# Fitting a nanobody to a RelE/ParE family toxin

How can a binder cover oily side chains when charged ones lie right beside them? This site on a type II toxin-antitoxin system RelE/ParE family toxin from Bacteroidota mixes leucines and a phenylalanine with lysines, an arginine and a glutamate, mostly on helices. Burying nonpolar surface is generally favorable, while burying a charge without a partner is costly.

Target: MPVNVIYNKKFLKDLALLPSKQRIKVEKLVFQEIPAYEHLSEIKNLKKLQGYELYFRIRVGDYRIGLKIENQNLVFERILHRKDIYNLFP

Starting nanobody: QVQLAESGGGLVQPGGSLRLSCSASGGTFNPIAVGWYRQAPGKQRELVASIILLSGPYTNYADSVKGRFTISRDNVEKRVYLEMNNLKPEDTAVYYCNALSLDGEYWGQGTQVTVSS

Folding the sequences together gives this model.
């Protein structure tokens, strides 16, 4: 069964502000590839955030996608530069 | 100030079809995403369908409407549509258009859809 994906509004605003090359990579990943997966293990570069039970990040170049996995929902919450994500997410 | 208006709601028999339309007025309108939400009496508002307009249209649907509803955009008229086919009594709700832009979030006032024998 495909994962259930939710895109929160702050994530969409973060995405709109990315440089175009990185934005296109993230769009393909989050709107096309990930929703088609059967299992979370198919997500490359996914890591759990230390100190948090439900929060993860995905590396895309210099950027990190912050997400929460809750009740079989994969919630895309933020996209931040690698220097900022550990201070601002979750 | 941008304002959203929905149209196309009404009373329809089970198995019928409706097309909802969302239009914007009162300013420049360049949304990141447009969504249709619905709220039935006594229930929380839920996302039904969304269209994300960044580098290309990406659509997403609630499981309960997949295969029956289609969201689309007419770039010429700058409208967003929700085509609703094979309607069921459980689709009865007020349907709201929502637009997300960098400068804010906008909601319409809603349009009633009633599916009843």

Numbering is sequential along each chain, without an antibody numbering scheme. All structures and binding effects here are computed, not measured. Each step edits the nanobody and compares it with the parent sequence, the best design so far. Edits carry forward only where stated.

## Step 1

What do p.Ile32Trp, p.Leu100Asp and p.Glu105Gln do?

Prediction: They are predicted to weaken binding greatly, and no reliable pose emerges. In the parent, Ile32 (CDR1) and Leu100 (CDR3) pack against target Leu12 and Lys13, while Glu105 (CDR3) forms a salt bridge with target Lys9. Added bulk, a buried charge or the lost bridge could each be responsible.

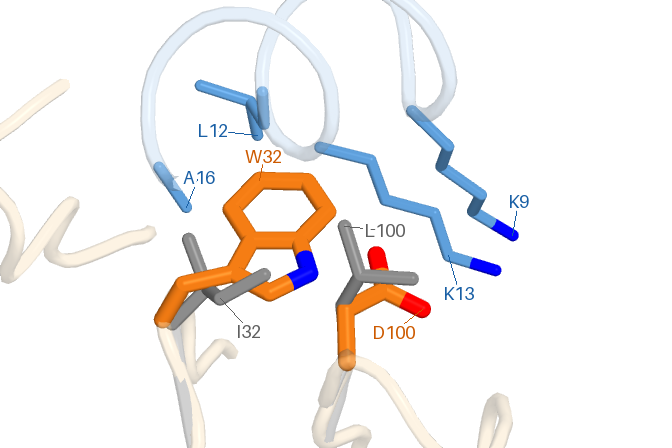
Edits p.Ile32Trp and p.Leu100Asp, overlaid on the parent's pose near target Lys9, Leu12, Lys13 and Ala16, with old side chains gray, new ones orange and target residues blue. Only one of the repeated predictions is pictured each time, with dashes for its possible hydrogen bonds; the text counts only contacts that most of the models share.

## Step 2

What follows from p.Tyr58Ser, p.Asn98Thr and p.Leu100Lys?

Prediction: The trio is predicted to diminish binding. The pose shifts, with Lys100 lying against target Tyr7, Leu12 and Phe31. In CDR2, Ser58 makes a backbone hydrogen bond to target Gln32 but loses tyrosine's packing and its bond to target Glu27. Thr98 loses a faint contact with target Lys9.

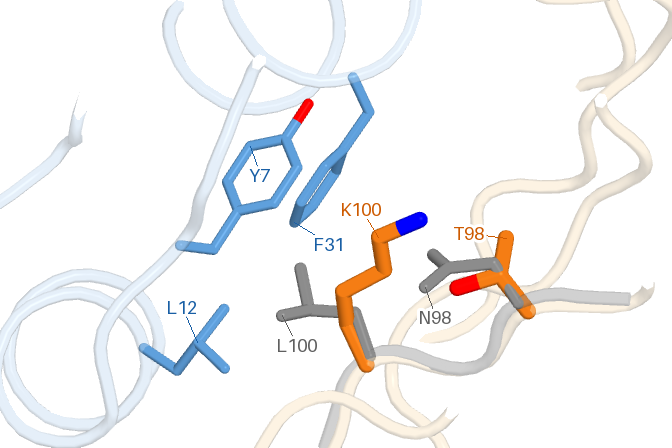
Edits p.Leu100Lys and p.Asn98Thr near target Tyr7, Leu12 and Phe31, with the parent overlaid on the new pose.

## Step 3

How do p.Ile32Ala, p.Leu54Trp and p.Leu102Met fare?

Prediction: Together they are predicted to diminish binding sharply, leaving the pose uncertain. The parent's Leu54 (CDR2) fits against target Leu15, Ala16 and Glu27, where tryptophan may be too large. Alanine could leave a gap at 32, and methionine changes the side chain covering target Leu17.

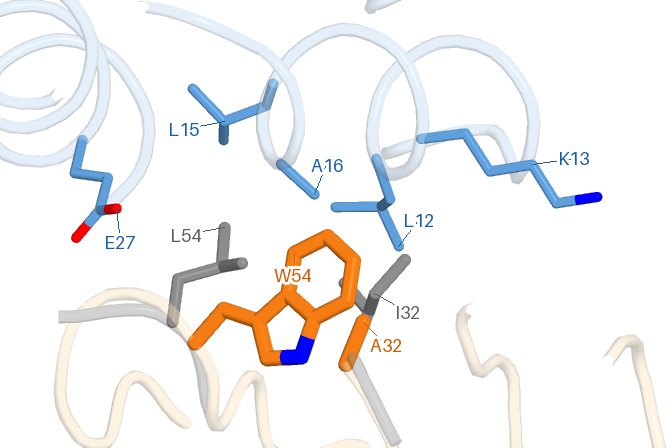
Edits p.Leu54Trp and p.Ile32Ala, overlaid on the parent's pose near target Leu12, Leu15, Ala16 and Glu27.

## Step 4

What about p.Ala33Gly, p.Leu54Trp and p.Ser101Thr?

Prediction: This set is predicted to weaken binding severely, with no dependable pose. Ala33 and Ser101 only graze target Leu12 and Lys13, respectively. Suspicion falls on the recurring Trp54, although glycine could also loosen CDR1.

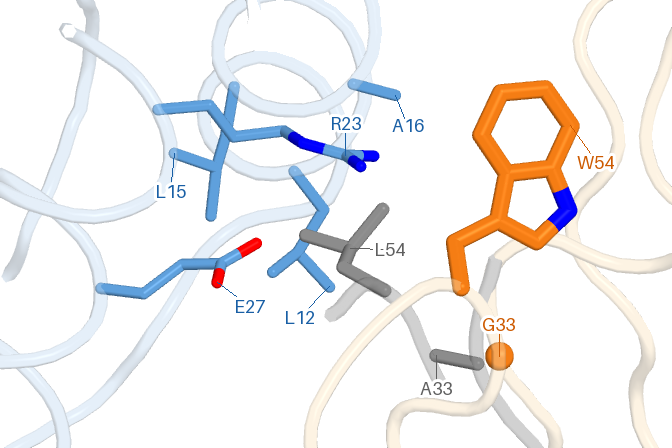
Edits p.Leu54Trp and p.Ala33Gly near target Leu15, Ala16, Arg23 and Glu27.

## Step 5

What does p.Glu105Asp do alone?

Prediction: It is predicted to strengthen binding. Aspartate keeps the packing and salt bridge with target Lys9, and binder Asn98 gains a hydrogen bond to that lysine. The shorter acid may hold Lys9 where both partners can reach it. The edit joins the parent sequence.

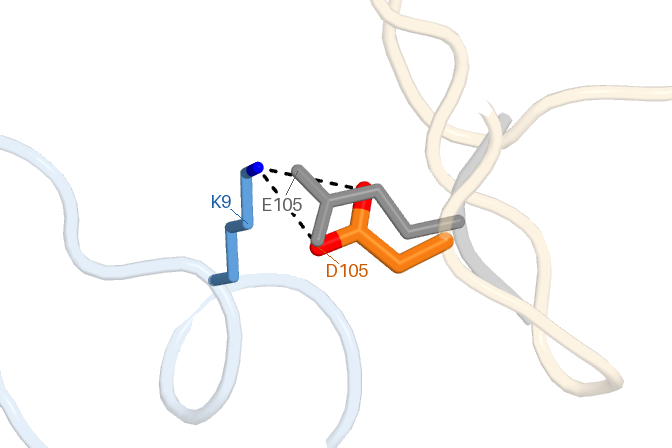
Edit p.Glu105Asp beside target Lys9.

## Step 6

What comes of p.Asn30Asp, p.Pro57Val and p.Ser101Thr?

Prediction: The combination is predicted to boost binding. Positions 30 and 57 make no lasting target contact before or after, and 101 still just brushes target Lys13. However, binder Leu54 now packs on target Phe31, and binder Gly56 gains a backbone hydrogen bond to target Glu27. Replacing proline may let CDR2 settle, though no edit is isolated. All three carry forward.

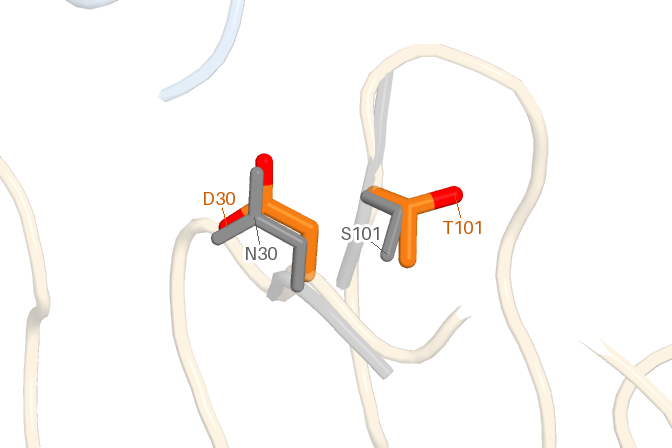
Edits p.Ser101Thr and p.Asn30Asp, with no target residue close enough to draw.

## Step 7

How does the binder respond to p.Ile52Val, p.Leu54Ile and p.Asn98Leu?

Prediction: These edits are predicted to weaken binding. Val52 retains contact with target Leu12 and Phe31, but Ile54 trades target Glu27 and Phe31 for Arg23. Leu98 cannot hydrogen-bond to target Lys9 through its side chain, and binder Tyr58 loses its bond to Glu27. Binder Leu102 and Asp105 gain contacts with target Lys13, apparently too little to compensate.

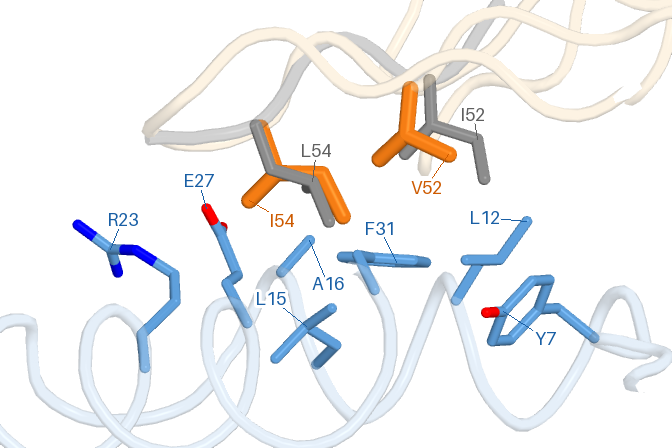
Edits p.Leu54Ile and p.Ile52Val near target Leu12, Leu15, Arg23, Glu27 and Phe31.

## Step 8

What happens with p.Val34Met, p.Leu53Thr and p.Thr101Tyr?

Prediction: They are predicted to strengthen binding. Positions 34 and 53 stay out of steady contact, and 101 remains marginal. Binder Leu102 gains packing on target Lys13, perhaps through a loop adjustment, but the contacts do not reveal which edit matters. All three enter the parent sequence.

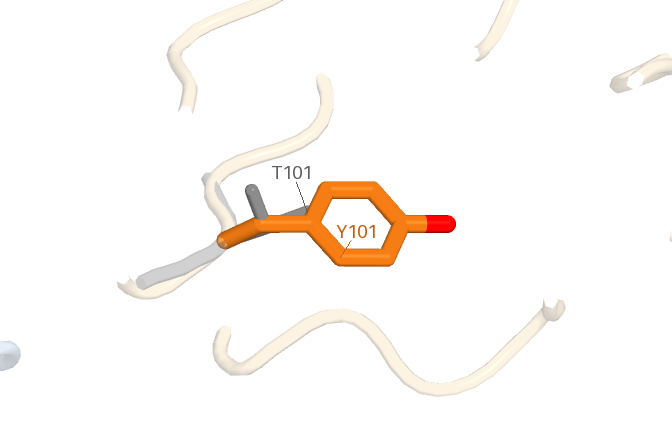
Edit p.Thr101Tyr, with no target residue near enough to show.

## Step 9

What do p.Tyr58Arg, p.Leu102Lys and p.Asp105Glu bring?

Prediction: They are predicted to diminish binding heavily, and the pose is unresolved. Arginine removes the ring that lies on target Phe31. Lys102 puts a positive charge where leucine packs on target Lys13 and Leu17, possibly causing repulsion, while Glu105 undoes step 5.

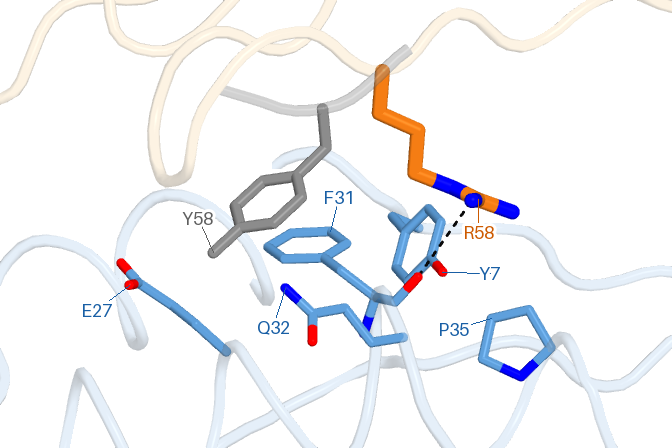
Edit p.Tyr58Arg near target Glu27, Phe31 and Gln32.

## Step 10

What is the effect of p.Leu100His?

Prediction: This single edit is predicted to weaken binding drastically, with no trustworthy pose. Leu100 packs against target Lys9, Leu12 and Lys13. Lysine stems are nonpolar, so this surface plausibly suits leucine better than a flat, polar ring.

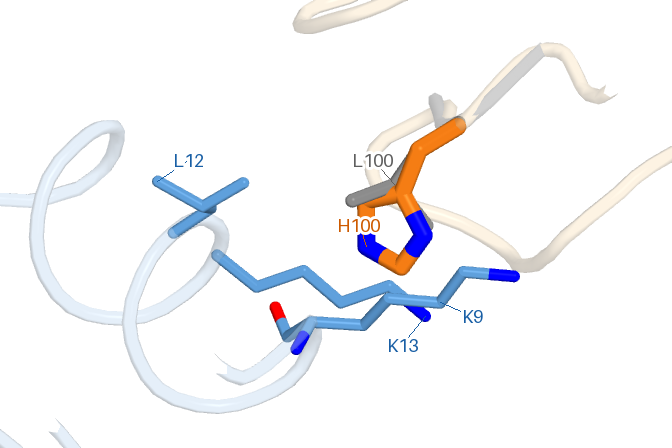
Edit p.Leu100His, overlaid on the parent's pose near target Lys9, Leu12 and Lys13.

## Step 11

How does p.Tyr101Phe compare?

Prediction: It is predicted to leave binding essentially unchanged. Either ring only skims target Lys13, so the hydroxyl seems dispensable. The parent sequence keeps tyrosine.

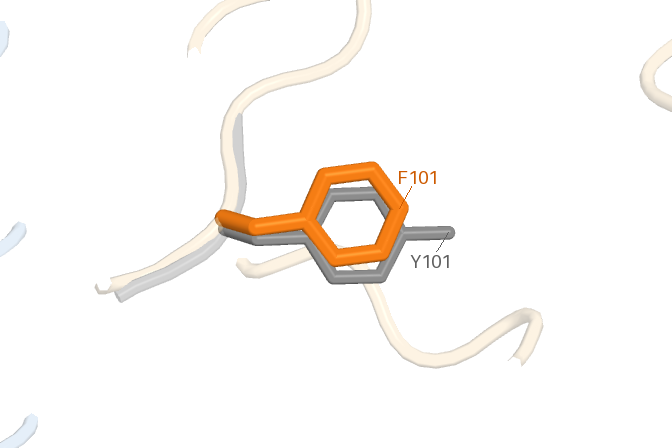
Edit p.Tyr101Phe, with no target residue close enough to appear.

## Step 12

What results from p.Leu100Ile, p.Tyr101Gly and p.Asp105Glu?

Prediction: The set is predicted to diminish binding. Ile100 keeps target Lys9 but loses Leu12 and Lys13, suggesting that branching matters. Gly101 remains peripheral. Glu105 preserves the salt bridge, yet binder Asn98 loses its bond to Lys9, mirroring step 5.

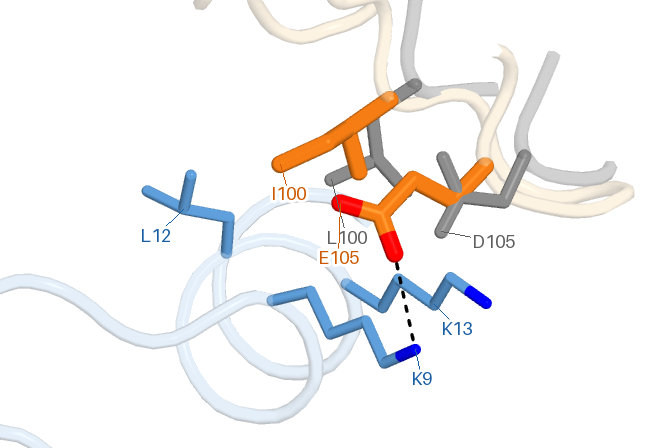
Edits p.Leu100Ile and p.Asp105Glu near target Lys9, Leu12 and Lys13.

## Step 13

Where do p.Ala33Leu, p.Leu54Val and p.Tyr101Leu lead?

Prediction: They are predicted to weaken binding substantially. Leu33 gains packing on target Leu12, but the shorter Val54 exchanges target Phe31 for Arg23. Position 101 stays marginal while binder Leu102 loses target Lys13. These losses may outweigh the gains.

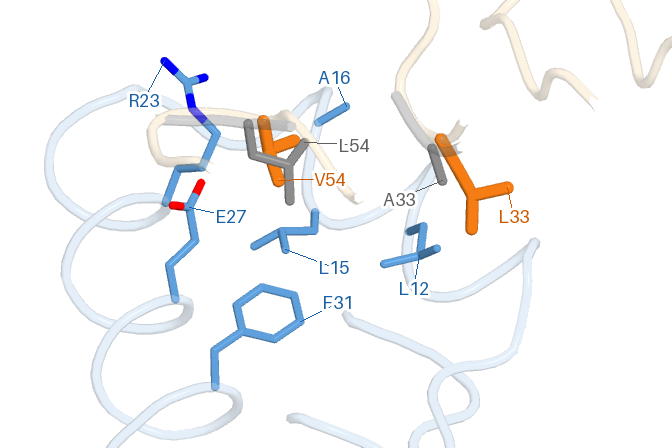
Edits p.Leu54Val and p.Ala33Leu near target Leu12, Leu15, Arg23 and Phe31.

## Step 14

What do p.Leu54Val, p.Ser55Asn and p.Tyr101Ile change?

Prediction: These are predicted to diminish binding greatly. Asn55 keeps serine's hydrogen bonds to target Arg23 and Glu27 and adds packing on both and on Ile24. Ile101 hardly reaches the target. Val54 loses target Ala16 and Phe31, again suggesting that valine underfills this spot.

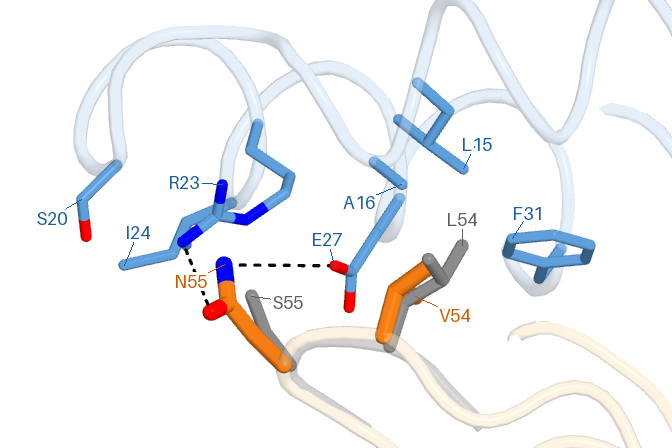
Edits p.Ser55Asn and p.Leu54Val near target Ala16, Arg23, Ile24, Glu27 and Phe31.

## Step 15

How do p.Tyr58Leu, p.Leu102Asn and p.Asp105Glu perform?

Prediction: The three are predicted to weaken binding sharply, and no credible pose appears. Leucine lacks tyrosine's hydroxyl for target Glu27, asparagine is a polar cover for target Leu17, and the acid facing target Lys9 lengthens. Any of these could contribute.

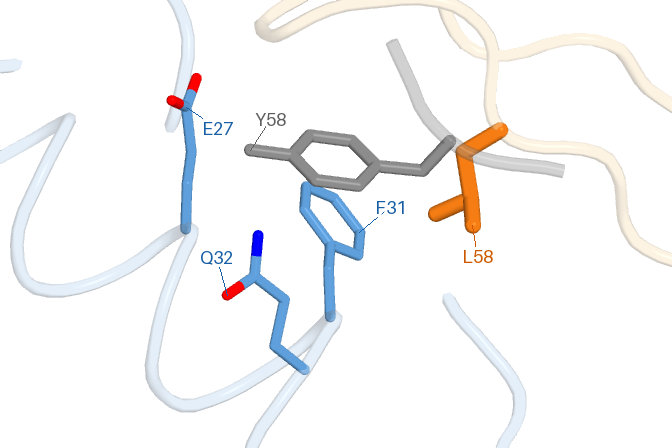
Edit p.Tyr58Leu near target Glu27, Phe31 and Gln32.

## Step 16

What follows p.Ile32Val, p.Leu100Met and p.Leu102Phe?

Prediction: They are predicted to diminish binding severely. Ile32's packing on target Lys13 and Ala16 gives way to faint contact with Leu12 and Ala16. Met100 retains leucine's partners, while Phe102 keeps target Leu17 but loses Lys13. All three are nonpolar, so shape appears to matter too.

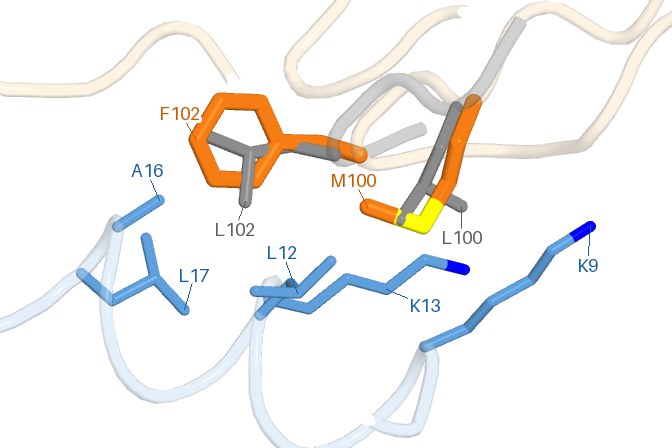
Edits p.Leu100Met and p.Leu102Phe near target Lys9, Leu12, Lys13 and Leu17.

## Step 17

What about p.Tyr101Phe, p.Leu102Ile and p.Asp105Trp?

Prediction: This combination is predicted to weaken binding greatly. Trp105 packs on target Lys9 but cannot form a salt bridge, and binder Asn98 loses its bond there. Ile102 keeps target Leu17 and swaps packing on Lys13 for a backbone hydrogen bond. Binder Asn60 leaves target Tyr7. Phe101 is neutral alone, so the other edits are likelier causes.

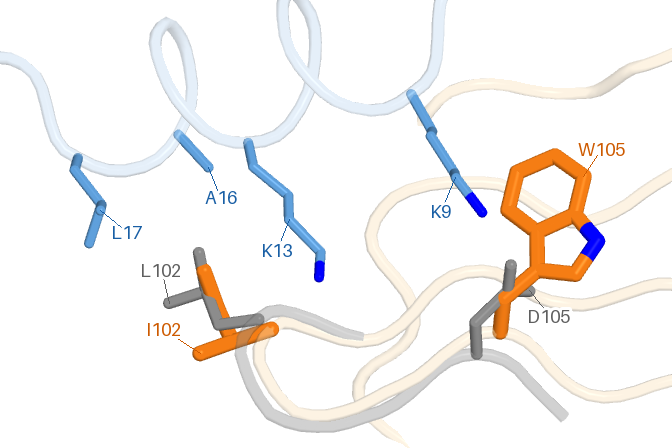
Edits p.Leu102Ile and p.Asp105Trp near target Lys9, Lys13 and Leu17.

## Step 18

What comes of p.Leu54Ala, p.Tyr58Arg and p.Asp105Glu?

Prediction: They are predicted to diminish binding steeply, without a reliable pose. Both CDR2 edits replace side chains that pack on target Glu27 and Phe31. Arginine could in principle pair with Glu27, but any such gain seems insufficient here.

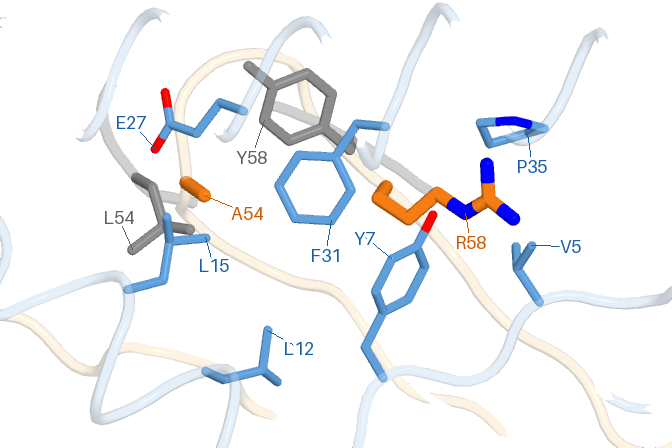
Edits p.Tyr58Arg and p.Leu54Ala near target Leu15, Glu27 and Phe31.

## The resulting design

The best design comes from step 8 and carries p.Asn30Asp, p.Val34Met, p.Leu53Thr, p.Pro57Val, p.Ser101Tyr and p.Glu105Asp. Together they are predicted to boost binding greatly over the start, with a confidently modelled interface.

Final nanobody: QVQLAESGGGLVQPGGSLRLSCSASGGTFDPIAMGWYRQAPGKQRELVASIITLSGVYTNYADSVKGRFTISRDNVEKRVYLEMNNLKPEDTAVYYCNALYLDGDYWGQGTQVTVSS

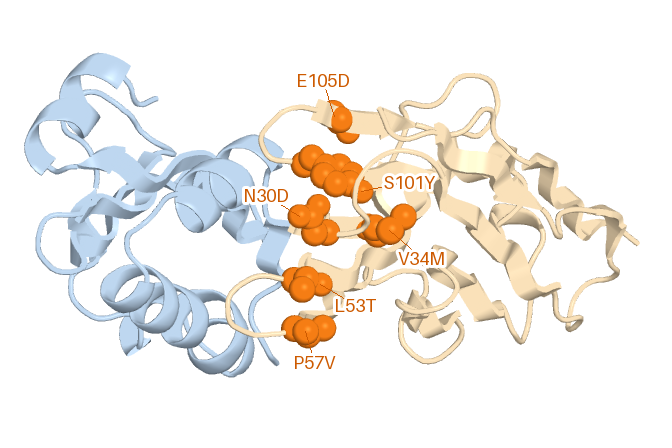
The whole final complex, with the target pale blue, the binder pale orange and side chains that differ from the start as orange spheres.

## What this target wants

The predictions favor a closely fitted aliphatic core. Binder Leu100 covers target Lys9, Leu12 and Lys13, and Leu54 covers target Leu15, Ala16, Glu27 and Phe31. Binder Ile32, Ile52 and Leu102 complete the patch, while framework Tyr37, Asn60 and Asp63 touch target Lys9, Tyr7 and Asn4, respectively.

Around that core, they favor matched polar partners. Target Lys9 takes a short acid at binder position 105 and a hydrogen bond from Asn98. Target Glu27 bonds with binder Ser55, Gly56 and Tyr58, whose ring also meets target Phe31. Peripheral positions leave room for change, with tyrosine and phenylalanine comparable at 101.

The predictions disfavor polar or charged replacements in the core, resizing or rebranching its side chains, replacing Tyr58, and removing the charge at 105. Only p.Glu105Asp, p.Leu100His and p.Tyr101Phe are tested alone, so the other preferences are inferred from combined edits.